A phenylalanine sat among the greasy side chains of a helix on the target, a DUF3284 domain-containing protein from Jeotgalibacillus. The binder facing it was a 66-residue minibinder. Every structure and outcome here was computed, and none was measured.

Target: MGALNQTMVIERPIETVFNETIQMEKSPEIMDQVISVKKLTEGPIGEGTRYEEVRDLGGRKVQSELVVTEFEENQSYAVTSEQNGVKIKFRYTFREEGQNSTFVTFDGTITTEGFARSLFKGMIVRMISKEELFHLQKLKKYIESRTEDTHDENND

Starting binder: EYDLNFDDPEIQWYFDIFMAAAKDAIRDGDEEEFRYDADPFIDEFGGDNPEIRRVVERLWEENFDN

Modelled complex:
């Protein structure tokens, strides 16, 4: 199973939440262990977009390539990394909760190929689960801090 | 010294992940988690790479009072 399952209501319109969530190059500002993310492909973000991600794992820099494997505007977004027989997929879904509220789901899945690689699955699942435990809470905080200026009415 | 360099980048990738997991287990004082991670790693790679066992045993002795 190895799944991470989170849900969160983000108090912003769905277009805002979706467009912020897909900005993978902003991940270092959201997640403490992400050092950098660099877009490798030209053009707008969509299915097939690739990124180079570098993470700090216990003082060691680990590089991965991420591929956008699902992209449906304002509905779903997924990035997948596959390396050394380990496949990790993070999938988001988005639904309007109200005019200025978005319900977001986050699902993490980890699968392994080959006999030898299944021996390490438990270790990898446990490590990634700890790293992503508050993922949507951090995303919510990030998005709401950047766009929180429309509710104060100024009569001038 | 706990840093090891391997010619095979796949082994290096797994070693780096193991070291991160080991650091977490040590920080948590979780001796059973450390061994749960280390034993399969040694079983898979320790025959051809005997330095792996030496690093694991050293980490164990320094942090868990074998």
């Amino acid at each position: 199973m190895g799944a991470l399952n989170q849900t969160m209501v983000i108090e912003r319109p769905i277009e805002t939440v979706f467009n912020e969530t897909i900005q993978m190059e902003k991940s270092p500002e959201i997640m403490d262990q992400v050092i950098s993310v660099k877009k490798l492909t030209e053009g707008p973000i969509g299915e097939g977009t690739r990124y180079e991600e570098v993470r700090d794992l216990g003082g060691r820099k680990v590089q991965s390539e991420l591929v956008v494997t699902e992209f449906e505007e304002n509905q779903s977004y997924a990035v997948t990394s596959e390396q050394n027989g380990v496949k990790i997929k993070f999938r988001y879904t988005f639904r309007e909760e109200g005019q200025n509220s978005t319900f977001v789901t986050f699902d993490g899945t980890i699968t392994t190929e080959g006999f030898a690689r299944s021996l390490f699955k438990g270790m990898i699942v446990r490590m990634i689960s700890k790293e992503e435990l508050f993922h949507l809470q951090k995303l919510k905080k990030y998005i709401e801090s950047r766009t929180e200026d429309t509710h104060d009415e100024n009569n001038d | 010294e706990y840093d090891l360099n391997f010619d095979d980048p796949e082994i290096q990738w797994y070693f780096d992940i193991f070291m991160a997991a080991a650091k977490d287990a040590i920080r948590d004082g979780d001796e059973e988690e450390f061994r749960y991670d280390a034993d399969p790693f040694i079983d898979e790679f320790g025959g051809d790479n005997p330095e792996i066992r030496r690093v694991v045993e050293r980490l164990w002795e320094e942090n868990f009072d074998n």

That phenylalanine was the target's F120. It shared a helical stretch with M123 and M127 and the positively charged R117, R126 and K130, while the target's L57, R60, V62, Q83, N84 and V86 lay on nearby strands and loops. The binder met this surface mainly with its first two helices. All edits below were made to the binder.

## Design 1: E10L + F41G

E10L + F41G was predicted to render the starting binder far less potent, and no reliable complex emerged. On the first helix, E10 had touched the target's N84 and formed a salt bridge with R117. On the second, F41 had rested against the target's F120. Leucine cannot pair with a charge, and glycine has no side chain and tends to loosen helices, so either edit could have been responsible.

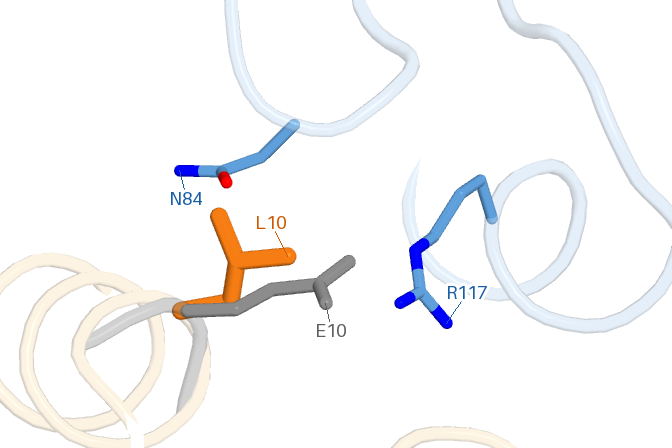
E10L near the target's N84 and R117, overlaid on the earlier pose, with the old side chain gray, the new one orange and target residues blue. Dashes in these pictures mark polar contacts in a single prediction; a bond that most other predictions lack is treated as absent in the text.

## Design 2: Y14F + F15D

When Y14F + F15D was introduced into the starting binder, predicted binding weakened sharply, leaving no trustworthy pose. Y14 had hydrogen-bonded to the target's R117 and the backbone of N84, and phenylalanine lacks the hydroxyl for that. F15 had only grazed the target's R60, but replacing its ring with a charge may have disturbed the binder's own helix.

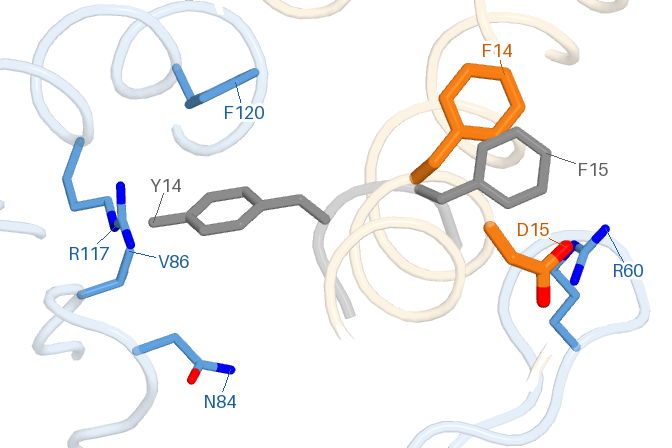
Y14F + F15D overlaid on the earlier pose, with the target's R60, N84, R117 and F120.

## Design 3: D16L + P40I

Relative to the start, D16L + P40I made the modelled interaction stronger, and this became the best design so far. D16 had formed a salt bridge with the target's R60, whereas leucine lay against R60 and V62. On the second helix, P40 had hardly reached the target's L119 and F120, but isoleucine settled against both, and M123 too.

The added nonpolar contact apparently outweighed the lost charge pairs, which included the binder's D28 with the target's K130. Removing a proline may also have steadied the helix.

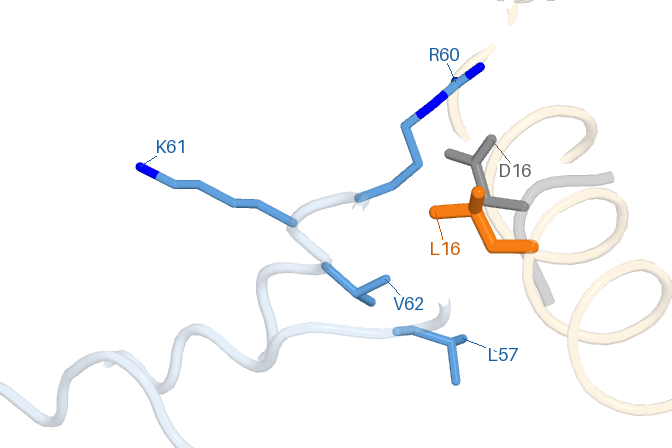
D16L beside the target's L57, R60 and V62.

## Design 4: A20N

Predicted binding after A20N was stronger, and the edit was kept. Alanine, on the first helix, had touched the target's L57 and M127. Asparagine gave up L57, stayed against M127 and hydrogen-bonded to K130. The gain belonged to this edit alone, perhaps because a small amide suits a spot where greasy surface meets a lysine.

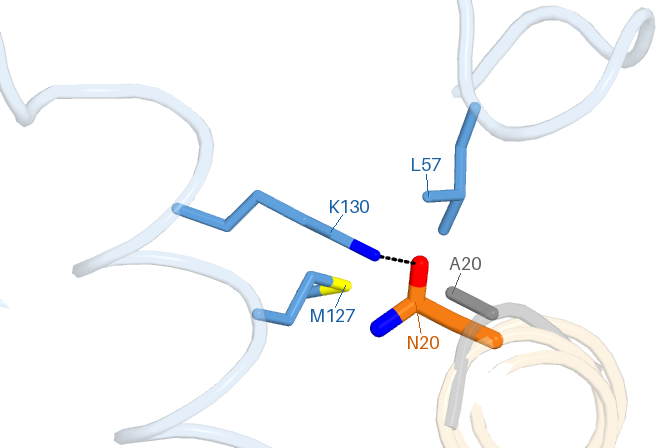
A20N with the target's L57, M127 and K130.

## Design 5: W13S + D37E

W13S + D37E was expected to make the binder much less potent than the best design so far, and it could not be placed with confidence. W13 had covered the target's Q83, N84 and V86, an area serine is too small to span. D37 had touched the target's M123 and paired with R126. Glutamate kept that charge, making the lost tryptophan the likelier cause.

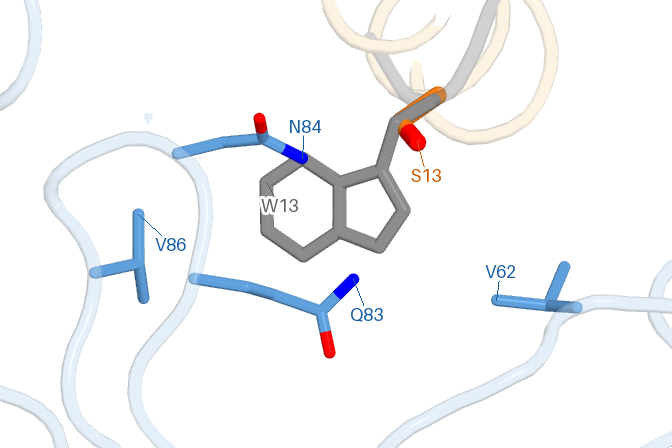
W13S overlaid on the earlier pose, near the target's Q83, N84 and V86.

## Design 6: D3Y + L16N

With D3Y + L16N introduced, computed binding fell steeply. Position 3, in the binder's opening loop, had no lasting target contact before or after. L16 had leaned on the target's L57 and R60, while asparagine merely brushed G58. The binder shifted, taking E10 off the target's N84 and W13 off Q83 and V86. Leucine may have been holding the first helix in position.

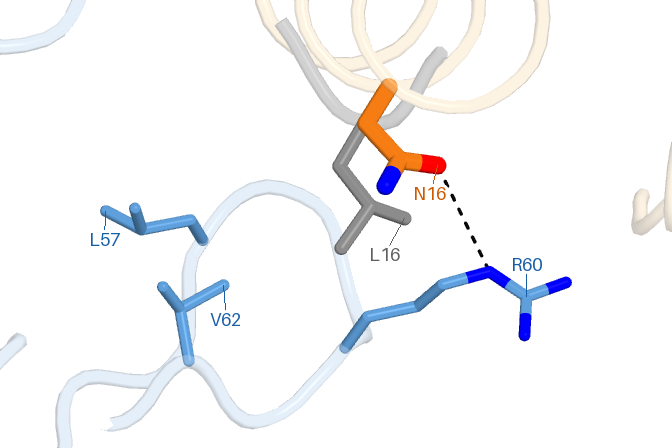
L16N beside the target's L57, R60 and V62.

## Design 7: F18Y + I40S

Relative to the best design so far, F18Y + I40S made the predicted interaction weaker. F18, on the first helix, had pressed against the target's M123, but tyrosine only skimmed M123 and F120. Serine at 40 kept the target's L119 and lost F120 and M123. Both edits brought a hydroxyl to a greasy patch, probably a poor exchange for close nonpolar contact.

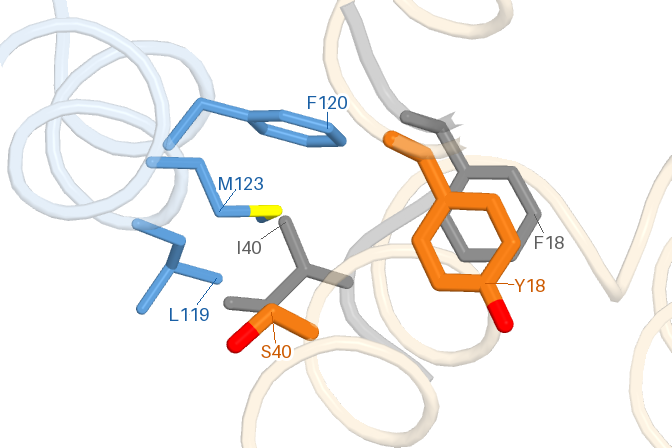
F18Y + I40S facing the target's L119, F120 and M123.

## Design 8: I17F + N20F

Modelled binding after I17F + N20F was much weaker. I17, midway along the first helix, had nestled against the target's M123, I124 and M127, and phenylalanine lost M123. The ring at 20 reached the target's M127, K130 and E131 but could not reproduce asparagine's hydrogen bond. Although Y14 gained contact with the target's V86, the extra bulk seemed to fit poorly.

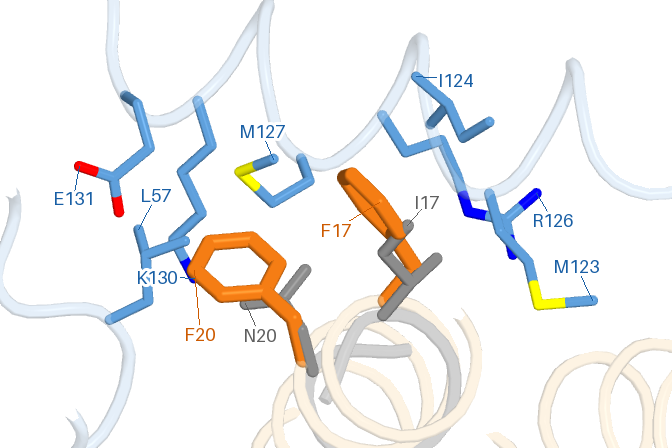
I17F + N20F among the target's M123, I124, M127, K130 and E131.

## Design 9: D3W + W13K

D3W + W13K was predicted to leave the binder far less potent. The new tryptophan at 3 found the target's R60, but lysine at 13 held only N84, losing Q83 and V86. The binder's E10 and Y14 also came away from N84. New salt bridges from D28 and E33 to the target's K130 did not compensate. As with serine, the result suggested that position 13 needed a broad ring.

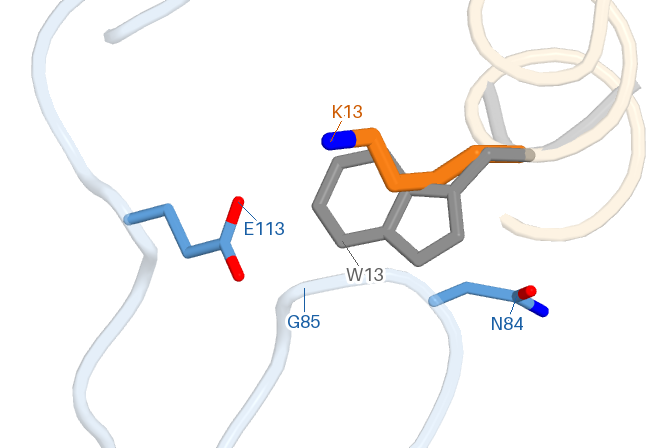
W13K near the target's N84, G85 and E113, with the old binder overlaid on the new pose.

## Design 10: Y14M + I17F

When Y14M + I17F went into the best design so far, expected binding weakened greatly. Methionine kept the target's F120 but lost tyrosine's contact and hydrogen bonding with N84 and R117. Phenylalanine at 17 again missed the target's M123. Elsewhere, W13 gained the target's V62, and E44 lost its salt bridge to R117. Both edited positions gave up contacts, so either could have mattered.

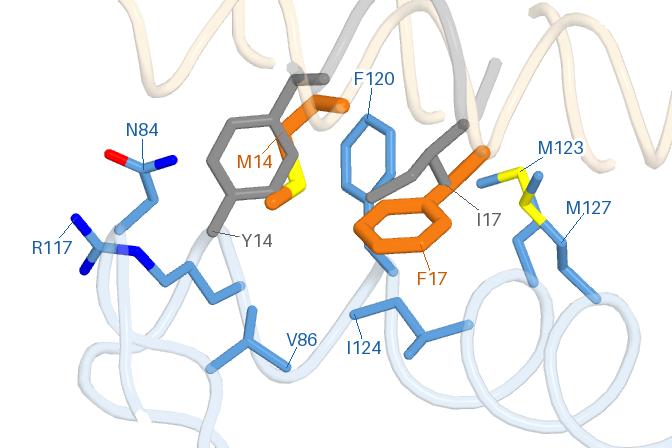
Y14M + I17F with the target's N84, R117, F120, M123, I124 and M127.

## Design 11: F15Y + E44V

Relative to the best design so far, F15Y + E44V strengthened the computed interaction, and both edits were carried forward. Neither residue at 15 held a steady target contact. E44, on the second helix, had paired with the target's R117 and touched F120, whereas valine sat against A116 and F120. Y14 also lost its hydrogen bond to R117. Nonpolar cover around F120 may have been worth more than those polar links, though a contribution from Y15 could not be excluded.

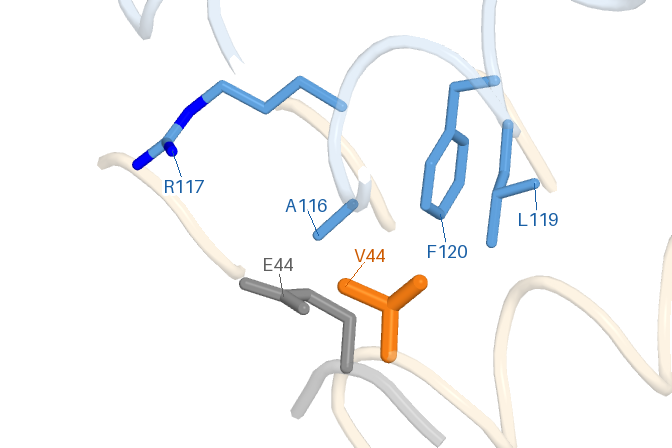
E44V beside the target's A116, R117 and F120.

## Design 12: K23R + F41V

Predicted binding after K23R + F41V was stronger, making this the best design so far. Arginine on the first helix just grazed the target's G58, as lysine had. Valine at 41 touched the target's F120, as phenylalanine had. The contacts did not explain the gain, but they showed that position 41 could reach F120 without a ring.

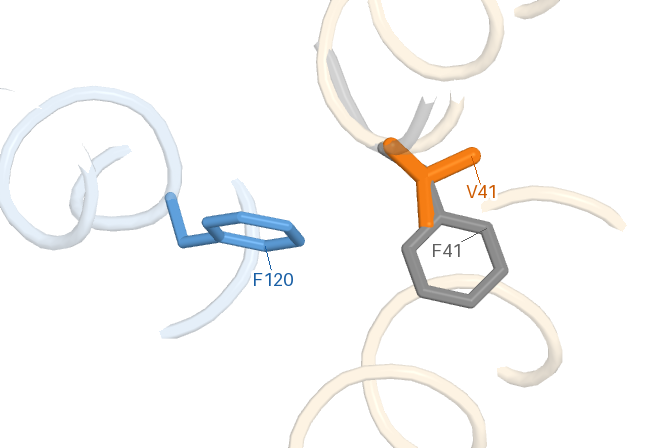
F41V next to the target's F120.

## Design 13: Q12M + I17W

Q12M + I17W was expected to render the binder much less potent, and its placement was uncertain. Q12, on the first helix, had made only glancing contact with the target's R60, while I17 had fitted against M123, I124 and M127. Tryptophan was plausibly too large there, in keeping with the designs carrying phenylalanine at 17.

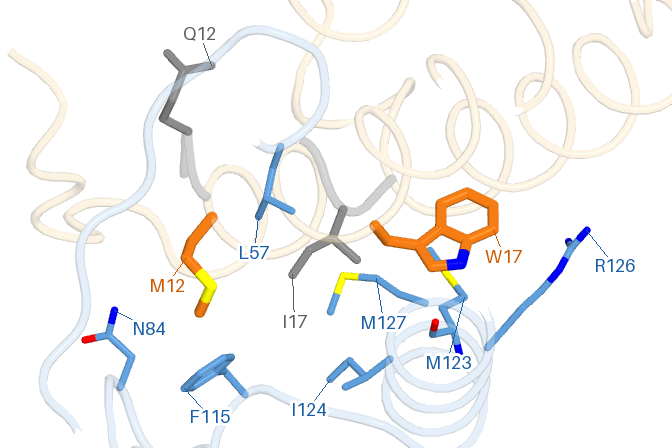
Q12M + I17W with the target's L57, M123, I124 and M127.

## Design 14: L16F

When L16F was introduced, modelled binding weakened. Phenylalanine touched the target's L57 and R60, just as leucine had, but the binder's W13 lost contact with the target's Q83. The larger ring may have nudged the first helix. Position 16 thus seemed to want a particular size as well as a nonpolar side chain.

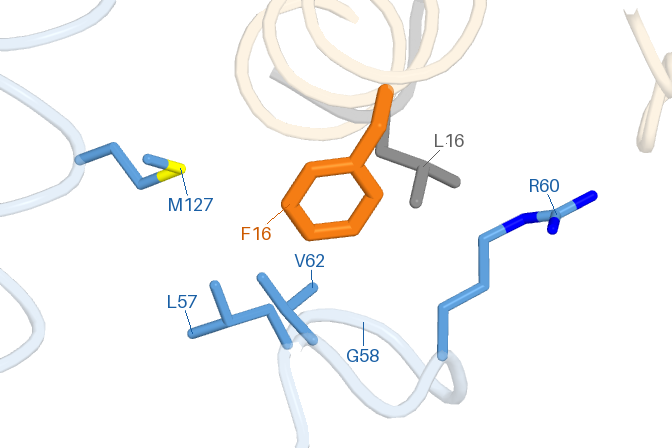
L16F beside the target's L57, R60 and V62.

## Design 15: E10D + I40M

Relative to the best design so far, E10D + I40M made the predicted interaction far weaker. The shorter aspartate kept the salt bridge to the target's R117 but no longer touched N84. Methionine at 40, like serine before it, held the target's L119 and lost F120 and M123. Both edits preserved the general chemistry, so reach and shape probably mattered.

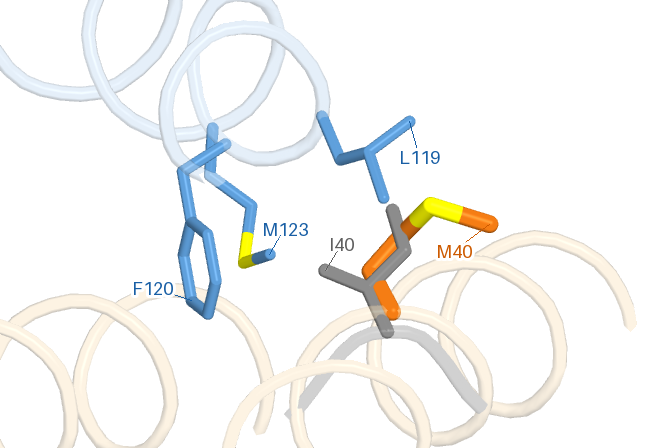
I40M facing the target's L119, F120 and M123.

## Design 16: D24A + D37P

Computed binding after D24A + D37P was much weaker. Alanine removed the first helix's salt bridge from D24 to the target's K130. Proline at 37 still touched the target's M123 but could not pair with R126, and it may have bent the second helix. The binder's E33 gained contact with R126, while F18 slipped off M123. Losing acids opposite this positive edge was a plausible cost.

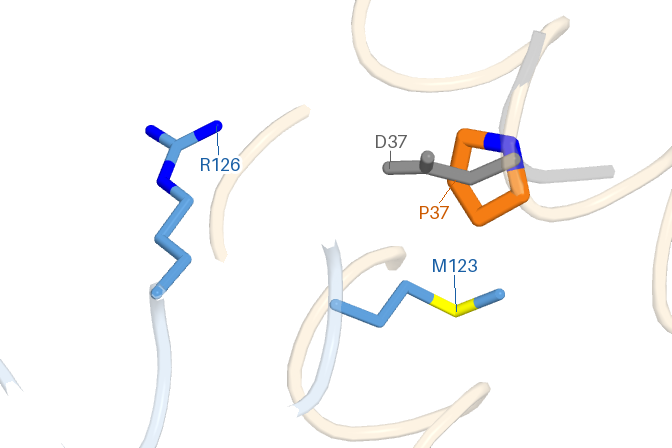
D37P with the target's M123 and R126.

## Design 17: F18L + F45Y

F18L + F45Y was predicted to make the binder far less potent, with no dependable arrangement on the target. F18 had met the target's M123, and F45, on the second helix, had met F120. Shrinking one ring may have left a gap, or the hydroxyl added to the other may have been awkward to bury.

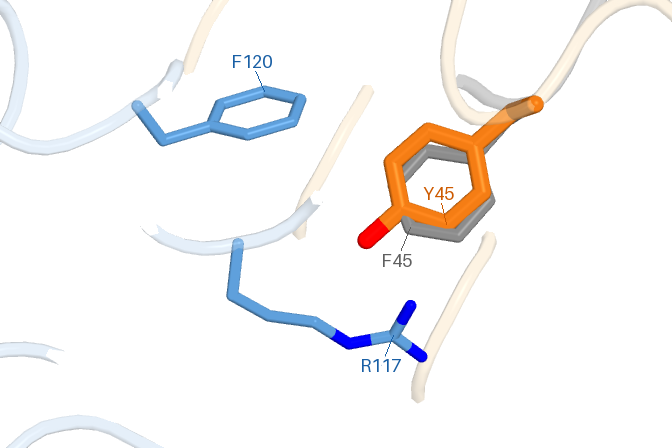
F45Y overlaid on the earlier pose, near the target's R117 and F120.

## Design 18: E10H + I17M

With E10H + I17M introduced, expected binding dropped sharply. Histidine hydrogen-bonded to the target's N84 but lost the R117 salt bridge. Methionine at 17 kept the target's M127 and traded M123 and I124 for L57. The binder's N20 and R23 gained contact with the target's G58, while D24 left K130 and I40 left M123. Together these changes suggested a drift away from the target's helical face.

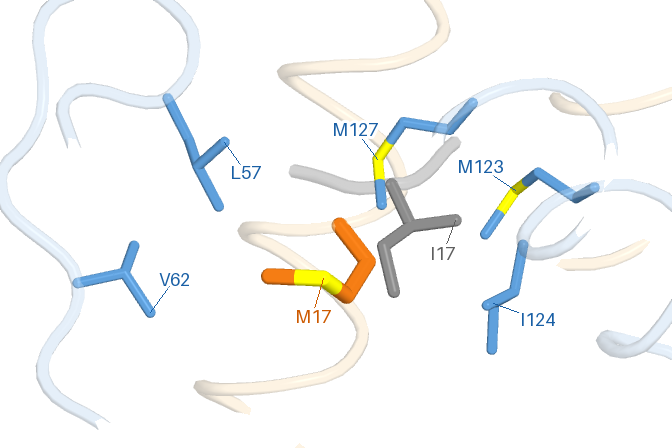
I17M among the target's L57, M123, I124 and M127.

## Design 19: E10R + E33P

Relative to the best design so far, E10R + E33P made the modelled interaction much weaker, and no convincing complex formed. E10 and E33 had made salt bridges with the target's R117 and R126, respectively. Arginine at 10 would set like charges against each other, while proline at 33 removed an acid and may have strained the second helix.

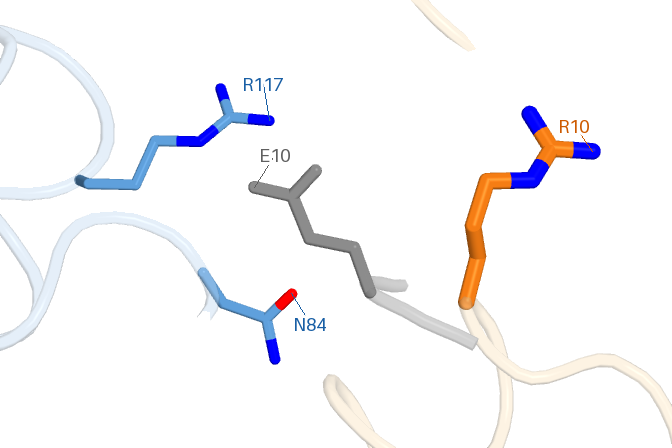
E10R overlaid on the earlier pose, near the target's N84 and R117.

## What the target wanted

The best overall was design 12, carrying F15Y + D16L + A20N + K23R + P40I + F41V + E44V. It was predicted to bind far better than the start, with a confidently modelled interface.

Final binder: EYDLNFDDPEIQWYYLIFMNAARDAIRDGDEEEFRYDADIVIDVFGGDNPEIRRVVERLWEENFDN

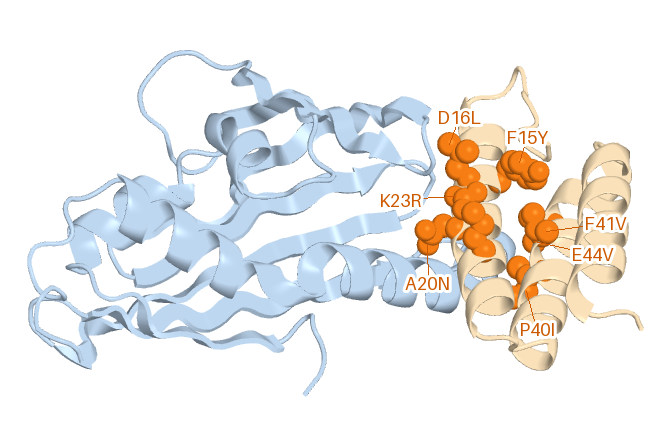
The final complex, with the target pale blue, the binder pale orange and side chains that differ from the start as orange spheres.

The predictions favored close nonpolar cover over the target's F120 and M123. The binder's second helix supplied I40, V41, V44 and F45, and its first supplied I17 and F18. Branched isoleucine looked best at 17 and 40, where the alternatives lost contacts or left no reliable pose. Most edits came in pairs, so these preferences remained inferences.

Toward the target's strands and loops, the models favored tryptophan at 13 across Q83, N84 and V86, tyrosine at 14 to hydrogen-bond to the N84 backbone, and leucine at 16 against L57 and R60. Asparagine was preferred at 20 beside the target's M127, although its hydrogen bond to K130 did not persist in the final model.

Around the edge, the predictions favored acids facing the target's positive charges: E10 with R117, D24 with K130, and E33 and D37 with R126. Salt bridges at 16 and 44, however, gave way to nonpolar contacts in designs that improved. The changes to avoid, on these predictions, were large rings at 16 and 17, hydroxyls against the greasy patch, loss of W13 or the Y14 hydroxyl, and proline or glycine in the second helix.